Target, a DUF2267 domain-containing protein from Actinomycetes (the sequence may be one domain of it): MQYEEFIAQVCQDASIGDRTRAESAVEASLHVLGQRLAGSEPLDLAAQLPARLREVLTGHQDTGETFGVDEFCRRVAQREGNHASPDAALDHARAVLGTVARTVGAREVDQLRSQLPPGYTVLMQ

Starting binder, a nanobody of 120 residues: QVQLQESGGGLVQAGGSLRLSCAASGSLSRVLLSGWYRQAPGKQRELVAAITSKGLTDYANSVKGRFTISRDNAANTVYLQMNSLKPEDTAVYYCNVLRKEYSRSLGSYWGQGTQVTVSS

Predicted structure:
């Protein structure tokens, strides 16, 4: 999936009418996902994403933070700042993670699910 | 700021049931995500169940089919119905809500916890 197609899919899934806001949603969710993932998983996912998004995901290598879905959404909202209402963070995170799951292979989706606690499935449904 | 008050914990025989309640001091209409977590001695806190403001639910595999999360916006309360309890369910249970704040941010709030003990 190319960068423009990735952004368009997120716009559609989260009903975002503005490209700048969609890019902010994508950046925020991938950044926080990179903080949550450990080991080689950010690199494995990034290899299958559009080139413009790879460093967003991999910028926090080996941080290994173990926060739940509540903190995930809080960080997404904080990072989006004025580009989104904070109550949209859950929908934005769902749209971004759903688009990642459609972009990467089944093995990488399984690896992603294996690192995330059960509560994260509300983001991946 | 929101305060959460858990209740309904206690001692129960294996196979029994308990219903946990989490009463919020403010409206749940601003709450995007609610959850019940548990922590057994010497273990990390884990999510047990979650429910979104739109009613989407998720459960830990160890409790699927036995536990049910729900929310009552009129009562400003989140519930966890726990059936077919096992000794492995013994833990302190914590309520959590993720709430929209007036400062254009999200706040994560935790209750003080309620002890659930399941005897064999």
């Amino acid at each position: 999936m190319q960068y423009e197609e990735f952004i368009a899919q997120v716009c559609q899934d989260a009903s975002i009418g503005d490209r700048t806001r969609a890019e902010s949603a994508v950046e925020a969710s991938l950044h926080v996902l990179g903080q949550r993932l450990a080991g080689s998983e950010p690199l494995d996912l990034a290899a299958q994403l559009p080139a413009r998004l790879r460093e967003v995901l991999t910028g926090h290598q080996d941080t290994g933070e173990t926060f739940g879905v509540d903190e995930f959404c809080r960080r997404v909202a904080q990072r989006e700042g004025n580009h989104a209402s904070p109550d949209a963070a859950l929908d934005h995170a769902r749209a971004v993670l759903g688009t990642v799951a459609r972009t990467v292979g089944a093995r990488e989706v399984d690896q992603l699910r294996s690192q995330l606690p059960p509560g994260y499935t509300v983001l991946m449904q | 700021q929101v305060q959460l008050q858990e209740s309904g914990g206690g001692l129960v025989q294996a196979g029994g049931s308990l219903r946990l309640s989490c009463a919020a001091s403010g409206s749940l209409s601003r709450v995007l995500l609610s959850g019940w977590y548990r922590q057994a001695p010497g273990k990390q806190r884990e999510l047990v169940a979650a429910i979104t403001s739109k009613g989407l639910t998720d459960y830990a595999n160890s409790v699927k089919g036995r536990f049910t999360i729900s929310r009552d916006n009129a009562a400003n309360t989140v519930y966890l119905q726990m059936n077919s309890l096992k000794p492995e369910d013994t833990a302190v249970y914590y309520c959590n809500v993720l709430r929209k704040e007036y400062s254009r941010s999200l706040g994560s709030y935790w209750g003080q916890g309620t002890q659930v003990t399941v005897s064999s």

Binder residues are numbered sequentially along the chain shown, not by an antibody scheme. Every structure and every outcome described here is a computed prediction; none was measured, and whether any of these designs really binds is unknown.

The site on the target was built mainly from helices, with a loop at its edge. It mixed greasy and charged surface. V69, C73, A77, P86, L90 and V122 offered nonpolar contact, while D70, D87 and D91 carried negative charge and R74 and R94 positive charge. T121, G119 and Q125 lay towards the end of the chain.

The starting nanobody was modelled as meeting this surface with all three CDRs. In CDR1, L32 lay against D87 and L33 against V69. In CDR2, T52 touched L90, K54 formed a salt bridge with D91, L56 rested on V122 and Q125, and D58 hydrogen-bonded to T121. CDR3 supplied L98 against D70 and C73, K100 in a salt bridge with D87, R104 in a hydrogen bond to the backbone of A84, L106 among C73, R74, A77 and P86, and S108 in a hydrogen bond to D70. Framework residue L47 packed on G119. This design was the first baseline.

### Candidate 1: L33F + L106I

The first candidate joined a CDR1 swap, L33F, to a CDR3 swap, L106I, and its predicted affinity fell far below the baseline's. In the baseline, L33 packed on the target's V69, and L106 filled a pocket lined by C73, R74, A77 and P86. The model did not place the new F33 or I106 reliably, so their contacts cannot be read. Both swaps kept a nonpolar side chain and changed its size or shape, which suggests that the fit here was tight, though the pair cannot be separated. The baseline stayed as it was.

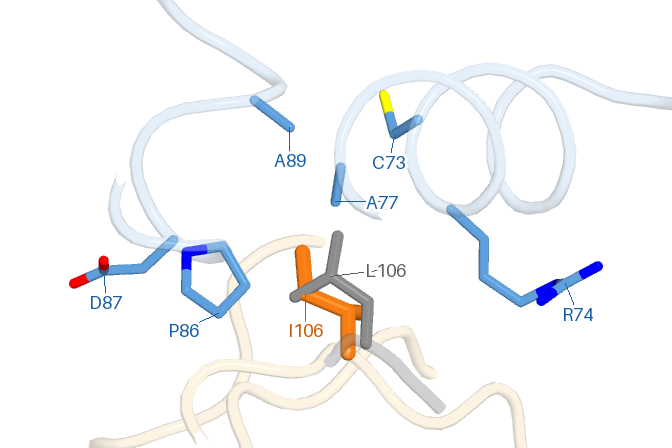
L106I laid onto the earlier design's pose, with the old side chain gray, the new one orange, and the target's C73, R74, A77, P86, D87 and A89 blue. Only one of the repeated predictions is pictured each time, with dashes for its possible hydrogen bonds; the text follows the consensus of the predictions, so the two can differ.

### Candidate 2: L32M + L33G

Two neighbors in CDR1 changed together here, L32M and L33G, and the candidate ranked far worse. L32 had been lying against the target's D87, and L33 against V69. Neither replacement received a trustworthy position in the model. Glycine has no side chain, so L33G must have given up the nonpolar contact with V69, and that may have contributed to the drop; the share owed to L32M is unknown. The starting design remained the baseline.

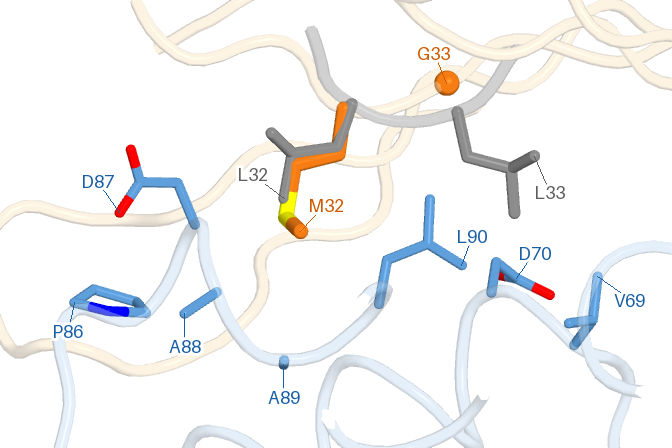
L32M and L33G laid onto the earlier design's pose, beside the target's V69, D70, P86, D87, A88, A89 and L90.

### Candidate 3: T52W + D58L

This candidate altered CDR2 twice, with T52W and D58L, and its predicted affinity was lower than the baseline's, though the loss was not among the largest. T52 had made a small contact with the target's L90, and D58 had hydrogen-bonded to T121. The model gave no dependable placement for W52 or L58. Leucine cannot replace the hydrogen bond that aspartate made to T121, which is one plausible cause; the bulk of tryptophan is another, and the pair does not tell them apart. Neither swap was kept.

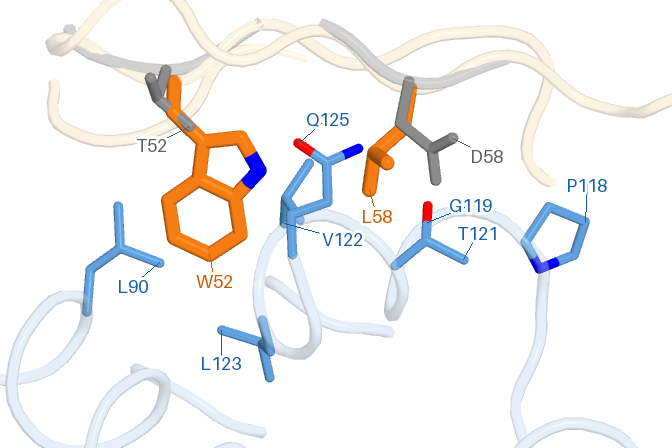
T52W and D58L laid onto the earlier design's pose, with the target's L90, P118, G119, T121, V122, L123 and Q125.

### Candidate 4: K100Y

K100Y, a single swap in CDR3, ranked better than the baseline. K100 had packed on the target's D87 and paired with its charge. Y100 gave up that salt bridge, but it packed on both P86 and D87 and hydrogen-bonded to S85. Elsewhere, the binder's R104 lost its hydrogen bond to the backbone of A84. An aromatic ring suits a proline surface, so the broader contact may have outweighed the lost charge pair. K100Y was carried forward into the new baseline.

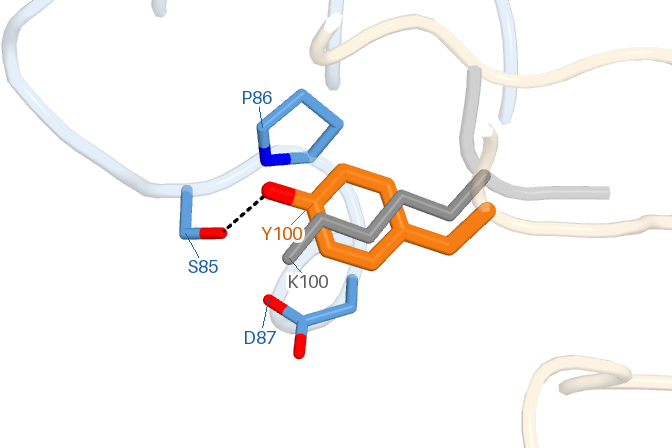
K100Y beside the target's S85, P86 and D87.

### Candidate 5: L98D

With L98D, another CDR3 swap tested alone, predicted affinity fell steeply. In the current baseline, L98 packed on the target's D70, C73 and R74. No reliable position emerged for D98. The swap replaced a greasy side chain with a charged one at a partly nonpolar contact, and it set a negative charge near the target's own D70, so a poor match is a reasonable inference. The baseline kept its leucine.

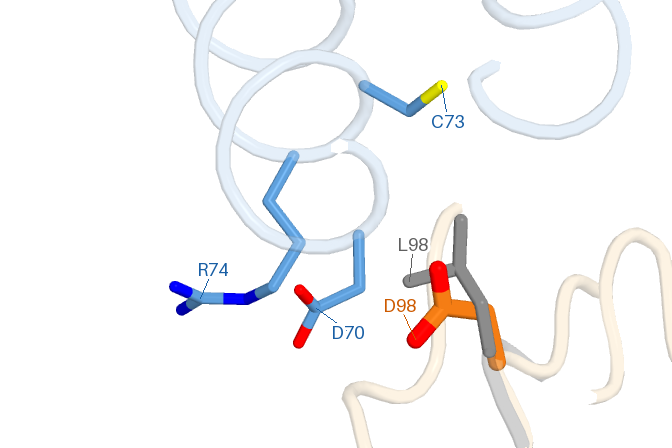
L98D laid onto the earlier design's pose, near the target's D70, C73 and R74.

### Candidate 6: N96T

N96T, early in CDR3, left predicted affinity about where it was. N96 had only grazed the target's D70, and T96 made no lasting contact at all. Small gains appeared elsewhere: L33 reached D70 and L90, and T52 reached V122. A position with so little contact to lose would be expected to tolerate a modest swap. The change was not adopted.

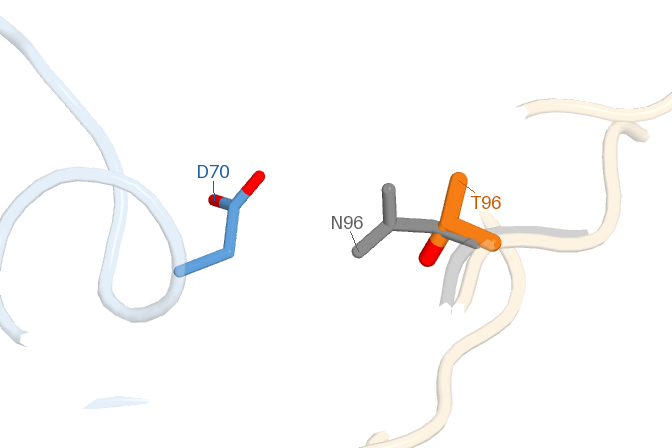
N96T near the target's D70.

### Candidate 7: S108T

At the far end of CDR3, S108T brought a rise in predicted affinity. S108 had hydrogen-bonded to the target's D70, whereas T108 made only slight contact with it. The rest of the interface shifted too. L33 now packed on D70, T52 on V122 and L56 on R94, while L98 lost its packing on C73 and R74, and L106 lost a backbone hydrogen bond to R74. With gains and losses on both sides, the contacts do not clearly explain the improvement. S108T nevertheless joined K100Y in the baseline.

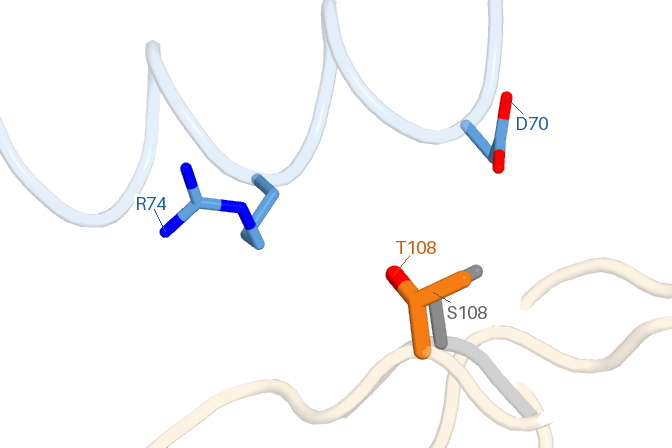
S108T with the target's D70 and R74.

### Candidate 8: L56I

L56I, a swap in CDR2, ranked about level with the baseline. L56 had packed on the target's R94; I56 kept that contact and added V122. The two side chains are equal in size and both nonpolar, so a similar result is unsurprising. Leucine stayed in place.

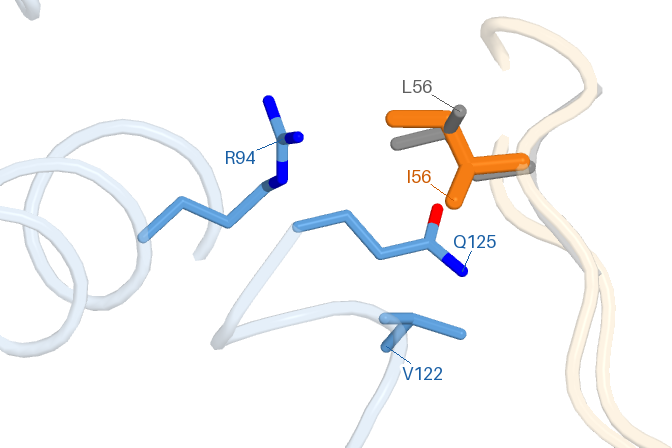
L56I beside the target's R94, V122 and Q125.

### Candidate 9: R104L + L106M

Two CDR3 swaps, R104L and L106M, came together in a candidate that ranked far worse. On paper little was missing. R104 had made only light contact with the target's A84, S85 and P86, and L104 packed on P86. M106 held the same three neighbors as L106 had, namely R74, A77 and P86, and L98 regained C73 and R74. The visible contacts therefore fail to account for the fall. The loss of arginine's positive charge is one possibility, but the pair leaves it unproven. Both original residues were retained.

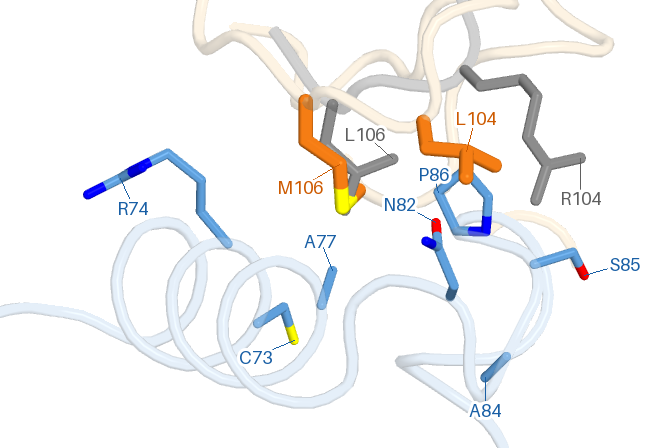
R104L and L106M among the target's C73, R74, A77, N82, A84, S85 and P86.

### Candidate 10: L32G + Y100N

L32G in CDR1 was paired with Y100N in CDR3, and predicted affinity dropped by a large margin. N100 still packed on the target's P86 and D87 and gained hydrogen bonds to D87 and to the backbone of P86. G32, by contrast, no longer packed on D87 and only grazed L90. Other contacts moved as well: L56 gained Q125 and L98 gained C73, but L33 let go of D70, L47 of G119 and T52 of L90. The added hydrogen bonds evidently did not make up for what the pair removed, perhaps because nonpolar contact shrank. The baseline did not change.

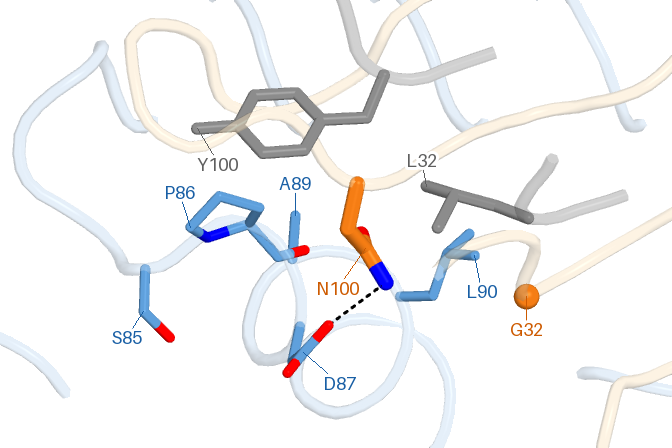
L32G and Y100N near the target's S85, P86, D87, A89 and L90.

### Candidate 11: R104G

Tested by itself, R104G ranked far worse than the baseline. R104 had touched the target's A84, S85 and P86 only lightly, and G104 was not placed with confidence. Such weak contacts do not explain so large a fall. Glycine removed both the length and the positive charge of arginine, and either may have mattered in a way the contacts do not show. R104 was kept.

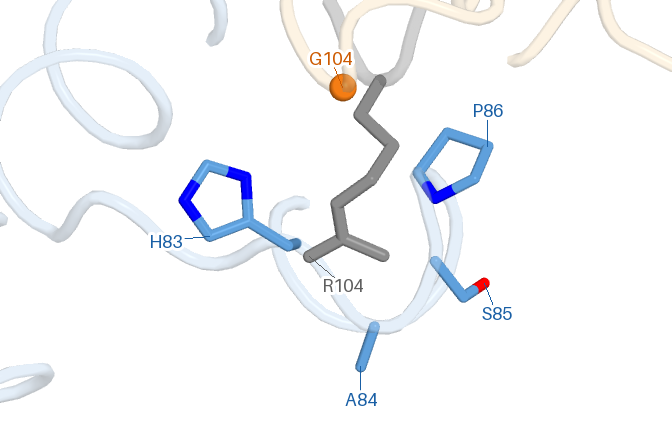
R104G beside the target's H83, A84, S85 and P86.

### Candidate 12: S105E

S105E, the neighboring position in CDR3, made no real difference to predicted affinity. S105 had brushed the target's P86, and E105 did the same. The new negative charge met no partner among the modelled contacts, which fits a neutral result. The serine remained.

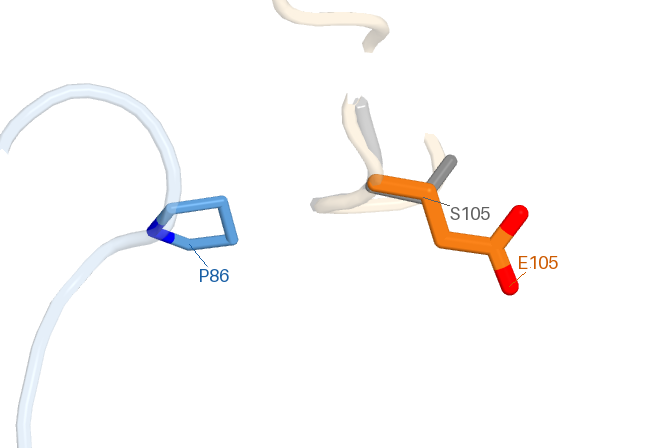
S105E near the target's P86.

### Candidate 13: L56Q + R104I

This candidate combined L56Q in CDR2 with R104I in CDR3, and it ranked far below the baseline. L56 had packed on the target's R94, and Q56 hydrogen-bonded to that same residue. I104 kept only a faint contact with P86, where R104 had also touched A84 and S85. The backbone of T57 lost a hydrogen bond to Q125. Arginine's charge was again removed, a possible cause, although L56Q may have added to the damage. Neither swap went forward.

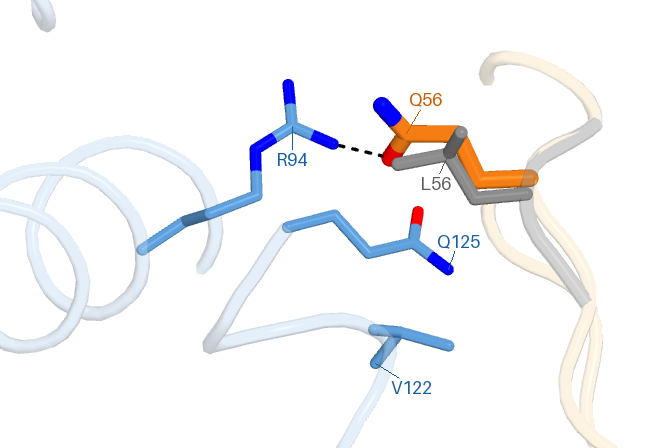
L56Q beside the target's R94, V122 and Q125.

### Candidate 14: L98K

L98K placed a positive charge in CDR3, and predicted affinity fell far below the baseline's. L98 was by then in only light contact with the target's D70, C73 and R74. K98 had no dependable modelled position. Lysine might have been expected to pair with D70, yet the swap still cost a great deal. The likelier inference is that this spot needs a nonpolar side chain. The leucine stayed.

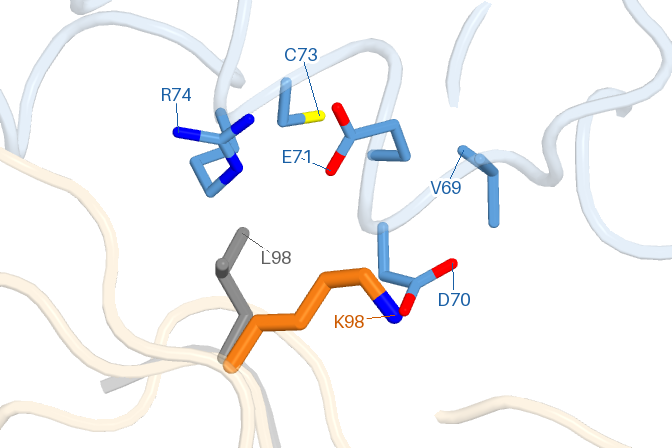
L98K laid onto the earlier design's pose, with the target's V69, D70, E71, C73 and R74.

### Candidate 15: Y100P + Y102G

Y100P and Y102G, both in CDR3, were introduced together, and the candidate ranked far better than the baseline. Y100 had packed on the target's P86 and D87; P100 only skimmed them. Residue 102 made no lasting contact either before or after. The gains lay in CDR1, where R30 formed a salt bridge with D87 and both L32 and L33 packed on L90. Losing the bulky tyrosine at 100 may have left D87 more open to R30, but the two swaps cannot be credited separately. Both were carried into the new baseline.

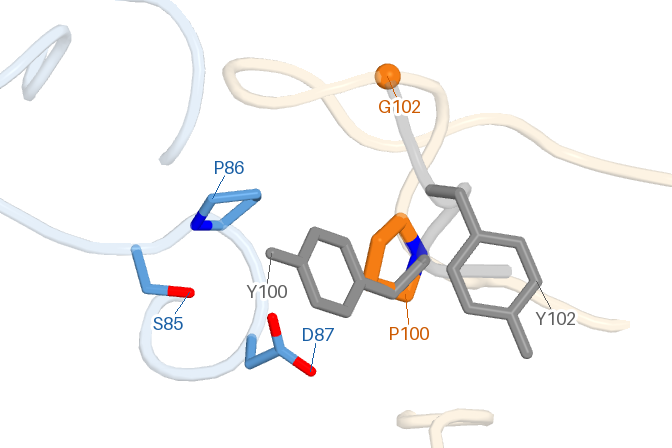
Y100P and Y102G with the target's S85, P86 and D87.

### Candidate 16: T57V

T57V, in CDR2, left the ranking essentially unchanged. T57 had lightly touched the target's V122 and Q125, and V57 made a hydrogen bond to Q125 through its backbone. Since a backbone bond does not depend directly on side-chain polarity, a neutral outcome is plausible. T57 was retained.

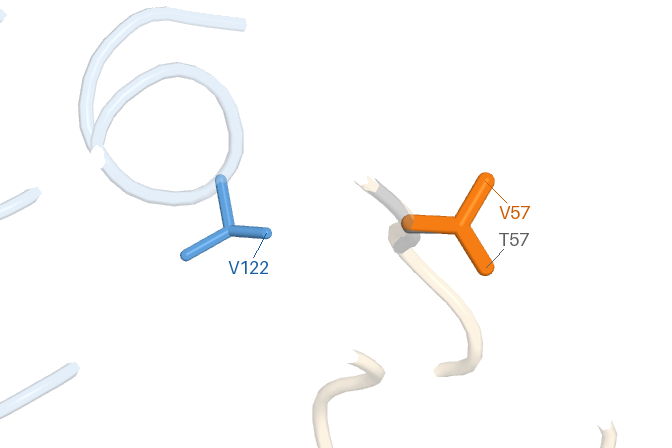
T57V near the target's V122.

### The resulting design

The best design overall was the baseline set by Y100P + Y102G, which also carried S108T. Relative to the starting nanobody it held K100P, Y102G and S108T, and it ranked far better.

Final binder: QVQLQESGGGLVQAGGSLRLSCAASGSLSRVLLSGWYRQAPGKQRELVAAITSKGLTDYANSVKGRFTISRDNAANTVYLQMNSLKPEDTAVYYCNVLRPEGSRSLGTYWGQGTQVTVSS

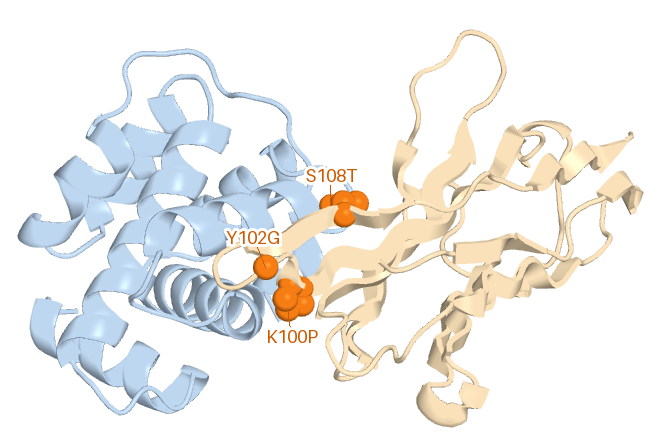
The whole final complex, with the target pale blue, the binder pale orange, and the side chains that differ from the start shown as orange spheres.

### What this target wants from a binder

The predictions favor a nonpolar core flanked by a few well-placed charges. In the final model, L32 and L33 covered V69, D70, D87 and L90, while L98 and L106 covered D70, C73, R74, A77 and P86. The clearest lesson is at 98, where acidic and basic swaps, each tested alone, were both heavily penalized: keep leucine there. Leucine also looks best at 32, 33 and 106, but every swap at those positions came with another, so that advice is less certain.

The acidic residues D87 and D91 call for positive charge. K54 met D91, and R30 met D87 in the final model, though neither binder residue was itself varied. Position 100 shows that a charge pair is not always the best use of a site: tyrosine ranked above lysine, and proline, together with Y102G, ranked higher still.

R104 should stay. Its removal was costly alone and in both pairs, even though its modelled contacts were too slight to say why. D58, which hydrogen-bonded to T121, and T52, which packed on L90 and V122, are also best kept, with the caution that they were only changed together. Threonine is favored at 108, for reasons the contacts leave open.

Positions 57, 96 and 105 tolerated the single swaps tried, and 56 accepted isoleucine in place of leucine, so they offer room for change but showed no gain. What the predictions advise against is charge at 98, loss of R104, and new hydrogen bonds bought at the expense of the nonpolar core.